# Nanobody substitutions against a YCII-related domain-containing protein

An arginine on a glycine-proline loop marks the binding site on the target, a YCII-related domain-containing protein from a Candidatus Bathyarchaeota archaeon. The binder was a 125-residue nanobody. All structures and binding effects described here were computed, and none was measured.

Target sequence: MKFDEFTVSFLLARPDAPKLREAEGNRLQDAHLRYLSKLHDEGNLLAPGPVIGPRTHPLRGFCIFRVPPDEAKKLMEDDPMFKAGRHIHEHHPWMVPTGVISFPKSHLPVSTSEVSD

Starting nanobody: QVQLVESGGGLVQTGGSLRLSCAASGRTDYIYNMGWFRQAPGKEREFVSSINLDEDTTFYANSVKGRFTISRDNAKNTVYLQMNSLKAEDTAVYYCAASRLNYLPLVKVSSADYWGQGTQVTVSS

Folding the sequences together gives this model.
Amino acid sequence: MKFDEFTVSFLLARPDAPKLREAEGNRLQDAHLRYLSKLHDEGNLLAPGPVIGPRTHPLRGFCIFRVPPDEAKKLMEDDPMFKAGRHIHEHHPWMVPTGVISFPKSHLPVSTSEVSD
Amino acid sequence: QVQLVESGGGLVQTGGSLRLSCAASGRTDYIYNMGWFRQAPGKEREFVSSINLDEDTTFYANSVKGRFTISRDNAKNTVYLQMNSLKAEDTAVYYCAASRLNYLPLVKVSSADYWGQGTQVTVSS
């Protein structure tokens, strides 16, 4: 049995993150979406997405990267959400049997306005 | 599945105050935003106010800023809209709404995943 290897990354809410005003939060979220789109266009980020789960759990997002965990870590340290102290990250190797999953390139949203459209 | 039940509507004179409540039940741990929209006769449903339940970030329509305050009670999965300095133009059916995307402010009708049945607010001169 052959396996493909990716990095799975968890984006976790930091419990001590300061509360933000409306405009500041929107600007930060837009910057985050734009950064993920850039990583996807470069071929580094295969699949990003918000996780809809209980608010009492810190998990907020899940990403699959083409690159190994140490490289994914470096890329995500430039994420505006991380730099603003709002997220912490976990990166792990993920093995899946070859041929079970594919990641076509696509357009990712670059703003919250685009998501709501 | 989430159910939203509004209460607190009624008849009030211009300049008066009213407090609306919206109680959420069901899978409430999976909603990240709650808020209020309103619809006057012959008009489109419009945004009034919302709150992010994860961060307590609040949003207001320009027409209500300074007069309305949104708040919540975490223990009861309930949000409130305190409406002060009421005007005739505030007359409408007020709808509670909720949404599942944490990072998307609940400020458009298209962003809402769940709706209440509505409660009438009438402001008389």
């Amino acid at each position: 049995m052959k396996f493909d290897e990716f990095t799975v990354s968890f984006l976790l809410a930091r419990p001590d993150a300061p509360k933000l005003r409306e405009a500041e939060g929107n600007r930060l979220q837009d910057a985050h979406l734009r950064y993920l789109s850039k990583l996807h266009d470069e071929g580094n980020l295969l699949a990003p997405g918000p996780v809809i789960g209980p608010r009492t759990h810190p998990l907020r997002g899940f990403c699959i990267f083409r690159v190994p965990p140490d490289e994914a870590k470096k890329l995500m340290e430039d994420d505006p959400m991380f730099k603003a102290g709002r997220h912490i990250h976990e990166h792990h190797p993920w093995m899946v049997p070859t041929g079970v999953i594919s990641f076509p390139k696509s357009h990712l949203p670059v703003s919250t306005s685009e998501v709501s459209d | 599945q989430v159910q939203l039940v509004e209460s607190g509507g009624g008849l009030v004179q211009t300049g008066g105050s009213l407090r609306l409540s919206c109680a959420a039940s069901g899978r409430t741990d999976y909603i990240y935003n709650m808020g209020w929209f309103r619809q006057a006769p012959g008009k489109e449903r419009e945004f009034v106010s919302s709150i992010n339940l994860d961060e307590d970030t609040t949003f207001y329509a320009n027409s209500v800023k300074g007069r309305f305050t949104i708040s919540r009670d975490n223990a009861k999965n309930t949000v409130y809209l305190q409406m002060n300095s009421l005007k005739a133009e505030d007359t409408a059916v007020y709808y509670c709404a909720a949404s599942r995307l944490n990072y998307l402010p609940l400020v458009k009708v298209s962003s809402a995943d769940y709706w209440g049945q509505g409660t009438q607010v009438t402001v008389s001169s």

Residues are numbered sequentially along each chain, without an antibody numbering scheme, and all substitutions were in the nanobody. Initially, its CDR1 lay along target Ile52 to Arg55, CDR2 presented acidic side chains to target Lys19, Arg60 and Arg86, and CDR3 reached from target Pro50 to the helix bearing Val115 and Ser116.

## 1. D54W and K108N

With D54W in CDR2 and K108N in CDR3, predicted binding was far weaker than for the starting nanobody. Asp54 had formed a salt bridge with target Arg60, and Lys108 a hydrogen bond with target Ser116. Both charges were removed, but the complex could not be modelled reliably enough to assign the cause.

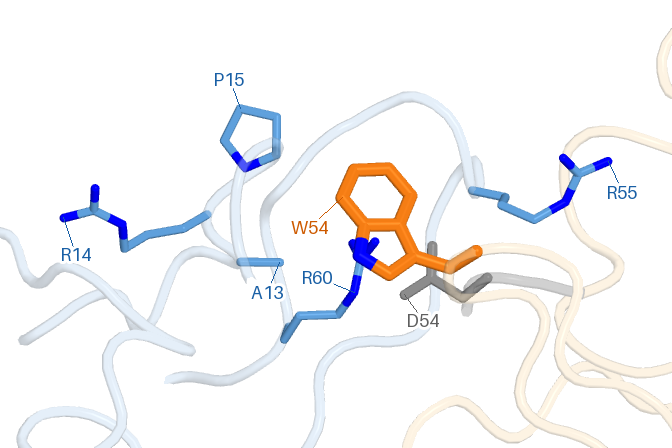
D54W near target Arg55 and Arg60, with the old side chain in gray, the new one in orange and target residues in blue. Only one of the repeated predictions is pictured each time, with dashes for its possible hydrogen bonds; the discussion ignores those that don't recur across predictions.

## 2. L53I, D56L and R100I

Combining L53I and D56L in CDR2 with R100I in CDR3 underperformed the starting nanobody in silico. Leu53 had rested against target Arg55 and Arg100 against target Ile52, while Asp56 paired with target Lys19. Leucine cannot supply that salt bridge, a possible cost, although the new binding arrangement was uncertain.

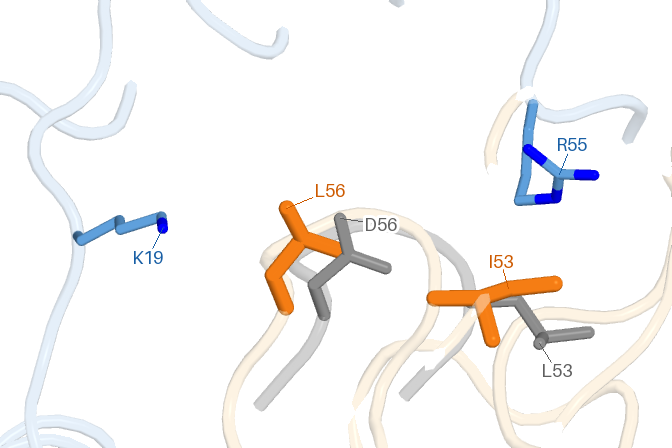
D56L and L53I with target Lys19 and Arg55.

## 3. L53V, L104F and P105H

L53V in CDR2, with L104F and P105H in CDR3, was predicted to diminish binding. Leu53 had contacted target Arg55, Leu104 had nestled against target Thr112, Val115 and Ser116, and Pro105 had grazed target Asn26. Bulkier rings or the loss of a rigid proline may have disturbed CDR3, but no dependable model emerged.

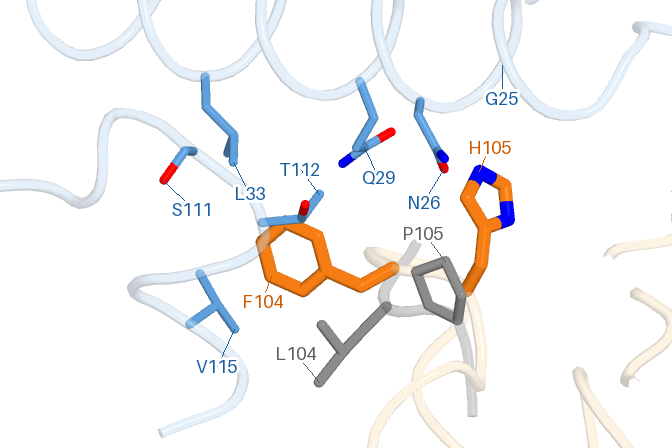
L104F and P105H near target Asn26, Gln29, Thr112 and Val115.

## 4. Y103F and L104F

The CDR3 pair Y103F and L104F gave weaker predicted binding, so the starting nanobody remained the best design so far. Tyr103 had lain against target Gln29, Pro50, Thr112 and Val115, beside Leu104. The substitutions removed a hydroxyl and enlarged its neighbour, and without a trustworthy placement their effects could not be separated.

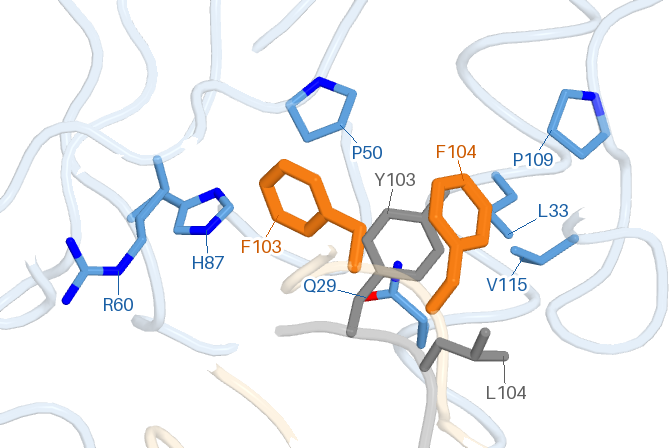
Y103F and L104F near target Gln29, Pro50 and Val115.

## 5. N102H

N102H in CDR3 outperformed the starting nanobody in silico and became the best design so far. Asn102 had only brushed target Arg60. His102 lay against it and hydrogen-bonded to the backbones of target Val51 and Arg60, suggesting that a flat, polar ring suited these strands. Nanobody Tyr32 also gained a hydrogen bond to target Arg60, while some CDR3 packing shifted or was lost.

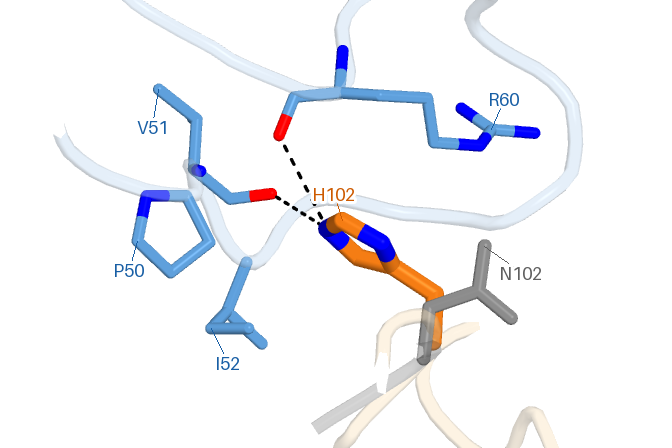
N102H with target Pro50, Val51, Ile52 and Arg60.

## 6. D54H

Added to the His102 design, D54H in CDR2 was predicted to diminish binding and was dropped. The salt bridge from Asp54 to target Arg60 gave way to glancing contacts with target Arg55 and Arg60. In this background, a largely neutral ring apparently offered too little to replace the charge pair.

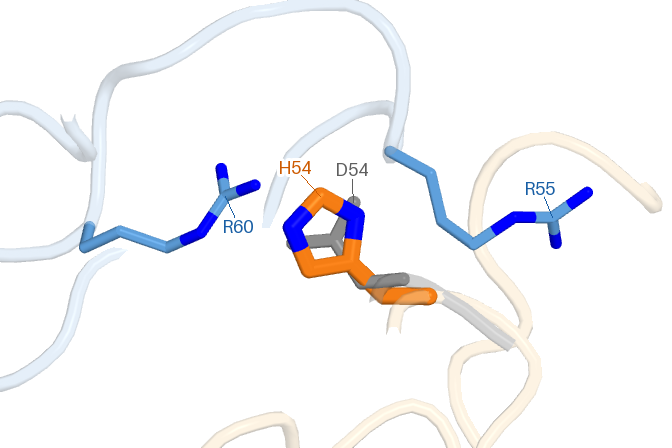
D54H beside target Arg55 and Arg60.

## 7. Y32W, T57W and S111H

Y32W in CDR1, T57W in CDR2 and S111H in CDR3 were together predicted to boost binding, and all were carried forward. Trp32 lost tyrosine's hydrogen bonds to target Pro54 and Arg60 but kept the one to the Gly53 backbone, and it covered target Pro54, Arg55 and Arg60. Indole rings stack well on proline and arginine.

Thr57 had scarcely reached the target, whereas Trp57 spread over target Leu20, Arg21, Glu22 and Gly25 and hydrogen-bonded to the Leu20 backbone. His111 turned a marginal contact with target Ser116 into hydrogen bonding. These gains probably outweighed the loss of the salt bridge from nanobody Asp54, though no single substitution could be credited.

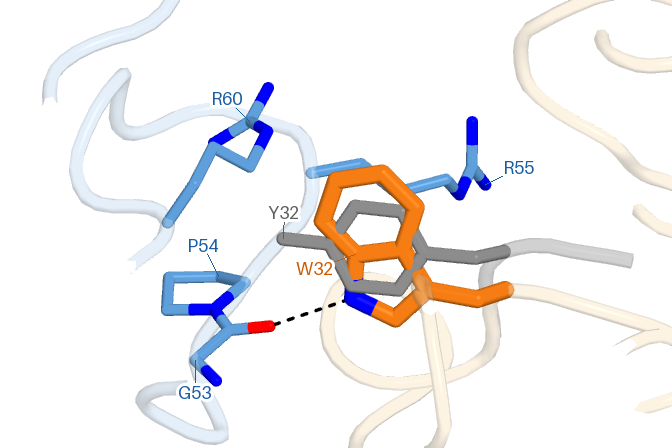
Y32W with target Gly53, Pro54, Arg55 and Arg60.

## 8. F59Y, R100K and H102N

Predicted binding was weaker than for the best design so far after F59Y in CDR2 and R100K and H102N in CDR3. Tyr59 met target Glu22 as phenylalanine had, but Lys100 largely lost arginine's contact with target Ile52. Asn102 touched Ile52 and still bonded to the target Val51 backbone, yet left target Arg60. Nanobody His111 also lost its hydrogen bonds. The result agreed with a preference for His102 without isolating it.

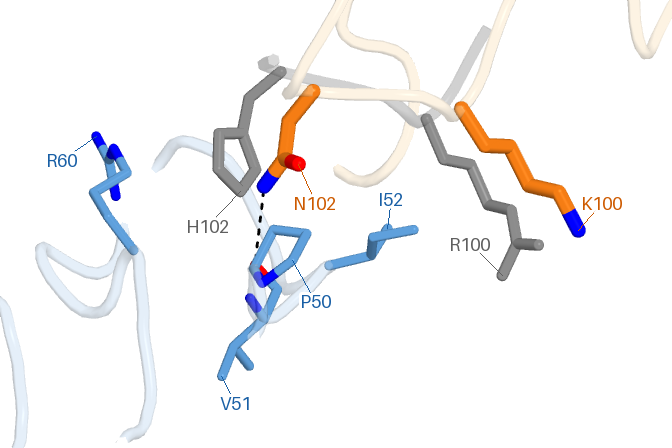
H102N and R100K near target Val51, Ile52 and Arg60.

## 9. W32Y, N33H and E55S

W32Y and N33H in CDR1, with E55S in CDR2, underperformed by a wide margin in silico. Tyr32 made additional hydrogen bonds to the target but gave up packing against Pro54. Nanobody position 33 had no stable contact either way, and Ser55 lost glutamate's salt bridge to target Arg86. Nanobody Trp57 also lost its hydrogen bond and its contact with target Arg21, so reduced ring packing may have contributed.

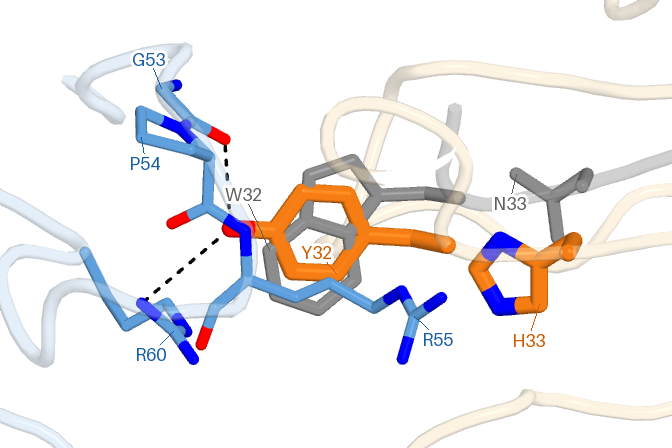
W32Y and N33H near target Gly53, Pro54, Arg55 and Arg60.

## 10. D29F

D29F in CDR1 made predicted binding much weaker. Phe29 kept the main-chain hydrogen bond with target Arg55 but lay against target Thr56 instead of Pro54. Farther away, nanobody Lys108 lost a salt bridge it had acquired with target Asp117. An acidic side chain may suit this arginine-bearing loop better than a hydrophobic ring.

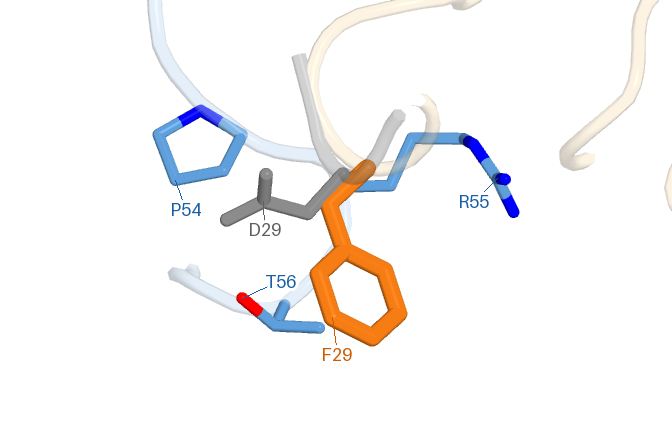
D29F beside target Pro54, Arg55 and Thr56.

## 11. W32K and K108R

Together, W32K in CDR1 and K108R in CDR3 were predicted to diminish binding sharply. Trp32 had covered target Pro54, Arg55 and Arg60, and Lys108 had paired with target Asp117. Arg108 preserved the charge, whereas Lys32 replaced a ring with a cation near arginines. Repulsion was plausible, but the modelled placement was too uncertain to show it.

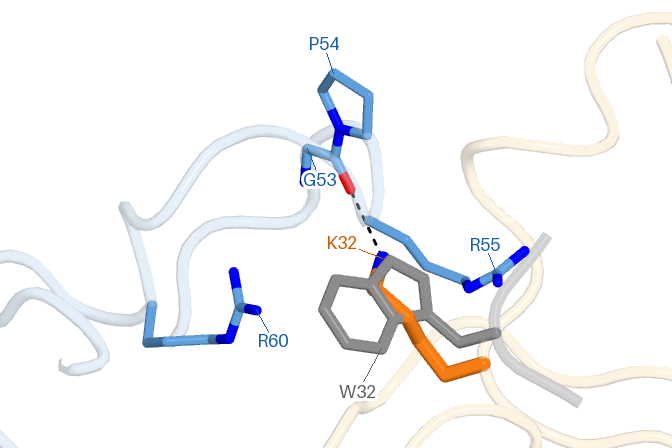
W32K with target Gly53, Pro54, Arg55 and Arg60.

## 12. Y30H and D54W

Y30H in CDR1 and D54W in CDR2 left predicted binding essentially unchanged and were not kept. His30 rested on target Gly53 and Pro54 as tyrosine had. Trp54 contacted target Arg55 and hydrogen-bonded through its backbone to target Lys19, which Asp54 had only skimmed. Unlike in designs 1 and 6, Asp54 had no salt bridge to lose, which may explain the tolerance.

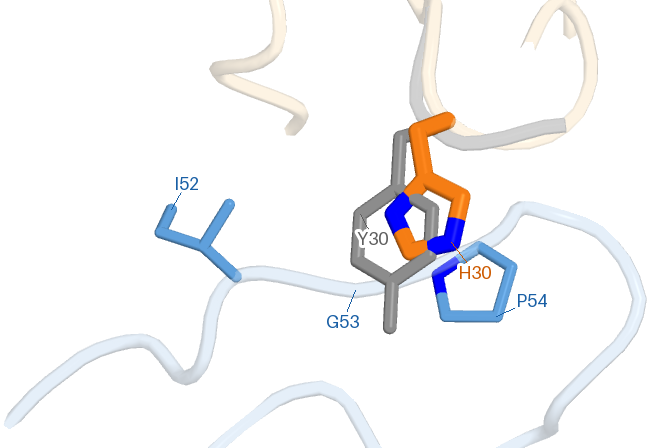
Y30H near target Ile52, Gly53 and Pro54.

## 13. W32Y and W57T

The reversions W32Y in CDR1 and W57T in CDR2 greatly underperformed the best design so far in silico. Tyr32 regained hydrogen bonds but no longer packed against target Pro54, and Thr57 retained only target Glu22. Nanobody Asp54 recovered its salt bridge, while His111 lost its hydrogen bonds. The tryptophans thus mattered as a pair, probably through their broad surfaces, though their separate shares remained unknown.

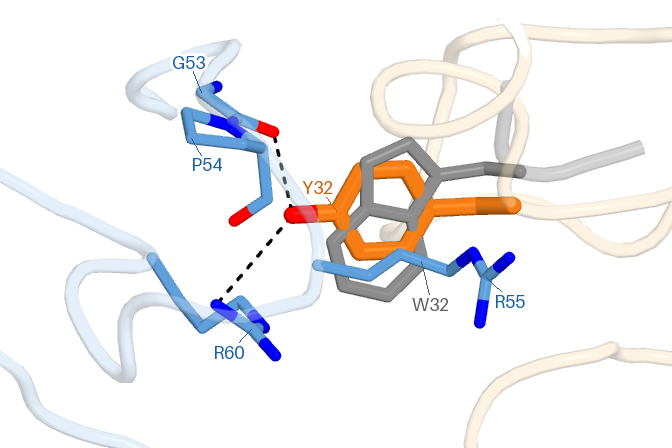
W32Y beside target Gly53, Pro54, Arg55 and Arg60.

## 14. L53A

L53A in CDR2 performed about equally in silico and was not adopted. Alanine still touched target Arg55, suggesting that leucine's bulk was dispensable. Nanobody Trp32 lost contact with target Pro54, while nanobody Glu55 gained contacts with target Lys19 and Leu20.

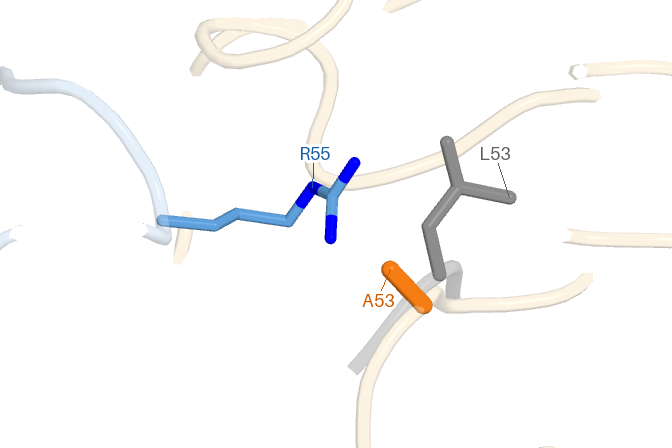
L53A next to target Arg55.

## 15. Y30R

Predicted binding weakened with Y30R in CDR1. Arg30 kept tyrosine's contacts with target Gly53 and Pro54 and added a hydrogen bond to the Ile52 backbone. However, nanobody Trp32 slipped off target Pro54, and nanobody His102 and His111 lost bonds to the target backbone. A long cation may fit here less well than a tyrosine or histidine ring.

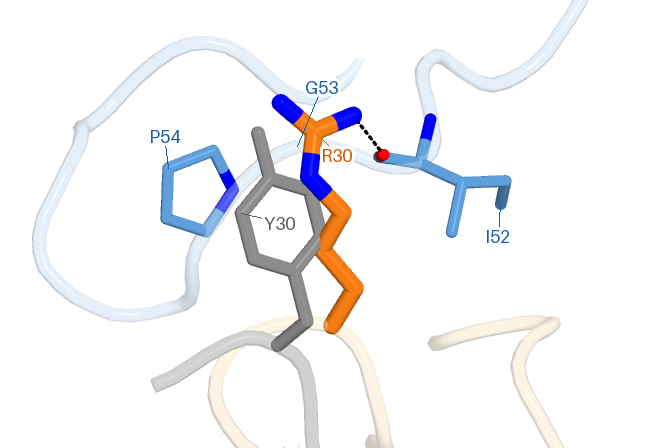
Y30R with target Ile52, Gly53 and Pro54.

## 16. D29E and E55Q

With D29E in CDR1 and E55Q in CDR2, predicted binding was stronger, and both were carried forward. Glu29 preserved aspartate's charge and its contacts with target Pro54 and Arg55. Gln55 traded the salt bridge to target Arg86 for packing against target Lys19 and a hydrogen bond to the Leu20 backbone, an exchange suited to a long, neutral amide. The visible change was at position 55, but neither substitution was tested alone.

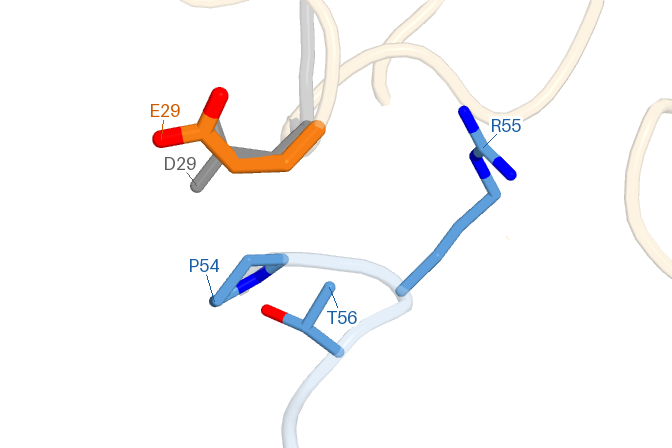
D29E beside target Pro54, Arg55 and Thr56.

## 17. I31L, D54S and Y103R

I31L in CDR1, D54S in CDR2 and Y103R in CDR3 substantially underperformed that design in silico. Leu31 retained the backbone hydrogen bond to target Arg55, and Ser54 remained peripheral. Arg103 met target Gln29 and hydrogen-bonded to target His32, but abandoned tyrosine's contacts with target Pro50 and Val115. Losing this hydrophobic packing was a plausible cause, alongside lost hydrogen bonds from nanobody His102 and His111.

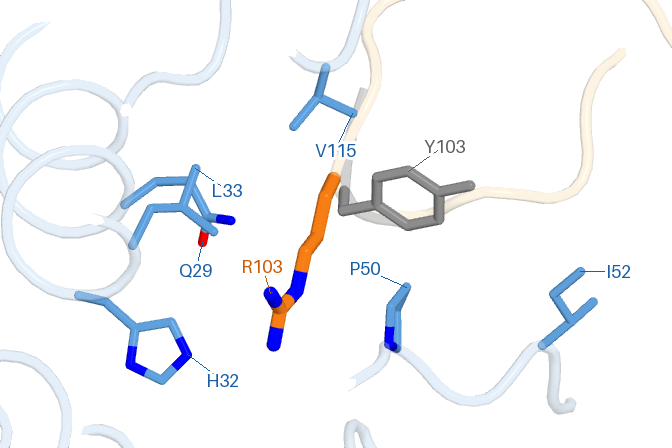
Y103R near target Gln29, His32, Pro50 and Val115.

## 18. H102R and L104A

The CDR3 substitutions H102R and L104A were predicted to diminish binding greatly. Arg102 still bonded to the backbone of target Arg60, but lost histidine's bond to target Val51 and brought like charges together. Ala104 touched target Ser116 but no longer reached Val115. Repulsion and reduced packing may both have contributed.

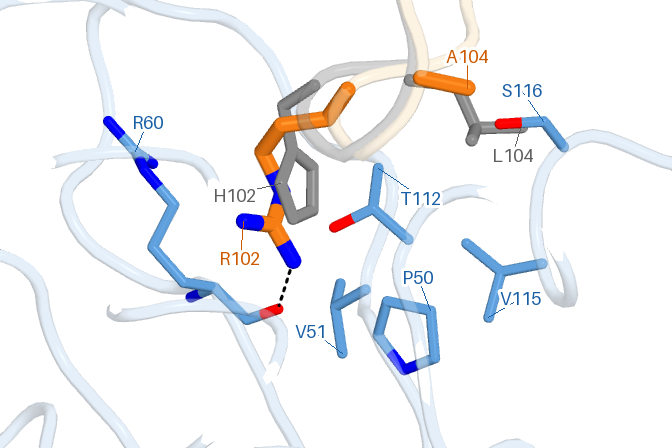
H102R and L104A near target Val51, Arg60, Val115 and Ser116.

## Final design and target preferences

Design 16 was the best overall, carrying D29E, Y32W, E55Q, T57W, N102H and S111H. Its interface was modelled with confidence, and its predicted binding was far stronger than that of the starting nanobody.

Final nanobody: QVQLVESGGGLVQTGGSLRLSCAASGRTEYIWNMGWFRQAPGKEREFVSSINLDQDWTFYANSVKGRFTISRDNAKNTVYLQMNSLKAEDTAVYYCAASRLHYLPLVKVSHADYWGQGTQVTVSS

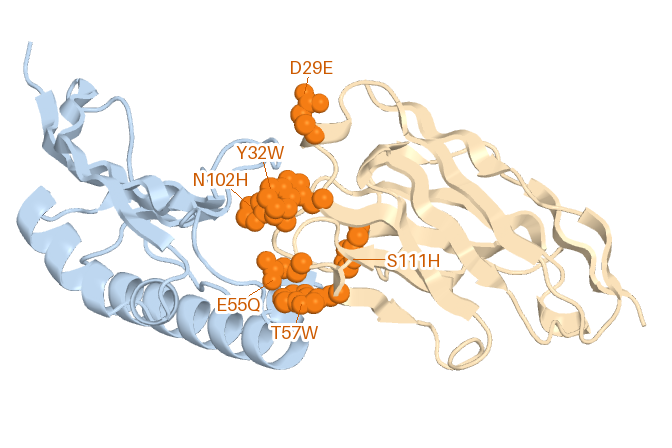
The final complex, with the target in pale blue, the nanobody in pale orange and side chains that differ from the start as orange spheres.

The predictions favored rings that covered the target surface while hydrogen-bonding to its backbone. The clearest case was nanobody His102 against target Val51 and Arg60. Tryptophans at nanobody positions 32 and 57 were favored jointly, one over target Pro54, Arg55 and Arg60, the other over target Leu20 to Gly25.

Around this core, the predictions favored an acidic residue at nanobody position 29, a ring at 30 and, in combination with Glu29, glutamine at 55. With less direct support, they favored keeping nanobody Tyr103 and Leu104 against target Val115, Asp56 opposite target Lys19, Lys108 opposite target Asp117 and His111 beside target Ser116. Nanobody position 53 tolerated alanine, and Asp54 appeared replaceable once its salt bridge had gone.

The predictions disfavored phenylalanine at nanobody position 29 and arginine at 30. They also disfavored combinations that placed a positive charge at 32, 102 or 103, or phenylalanine or alanine at 104. Extra hydrogen bonds or a restored salt bridge did not compensate, in these models, for giving up the tryptophans' broad contact with the target.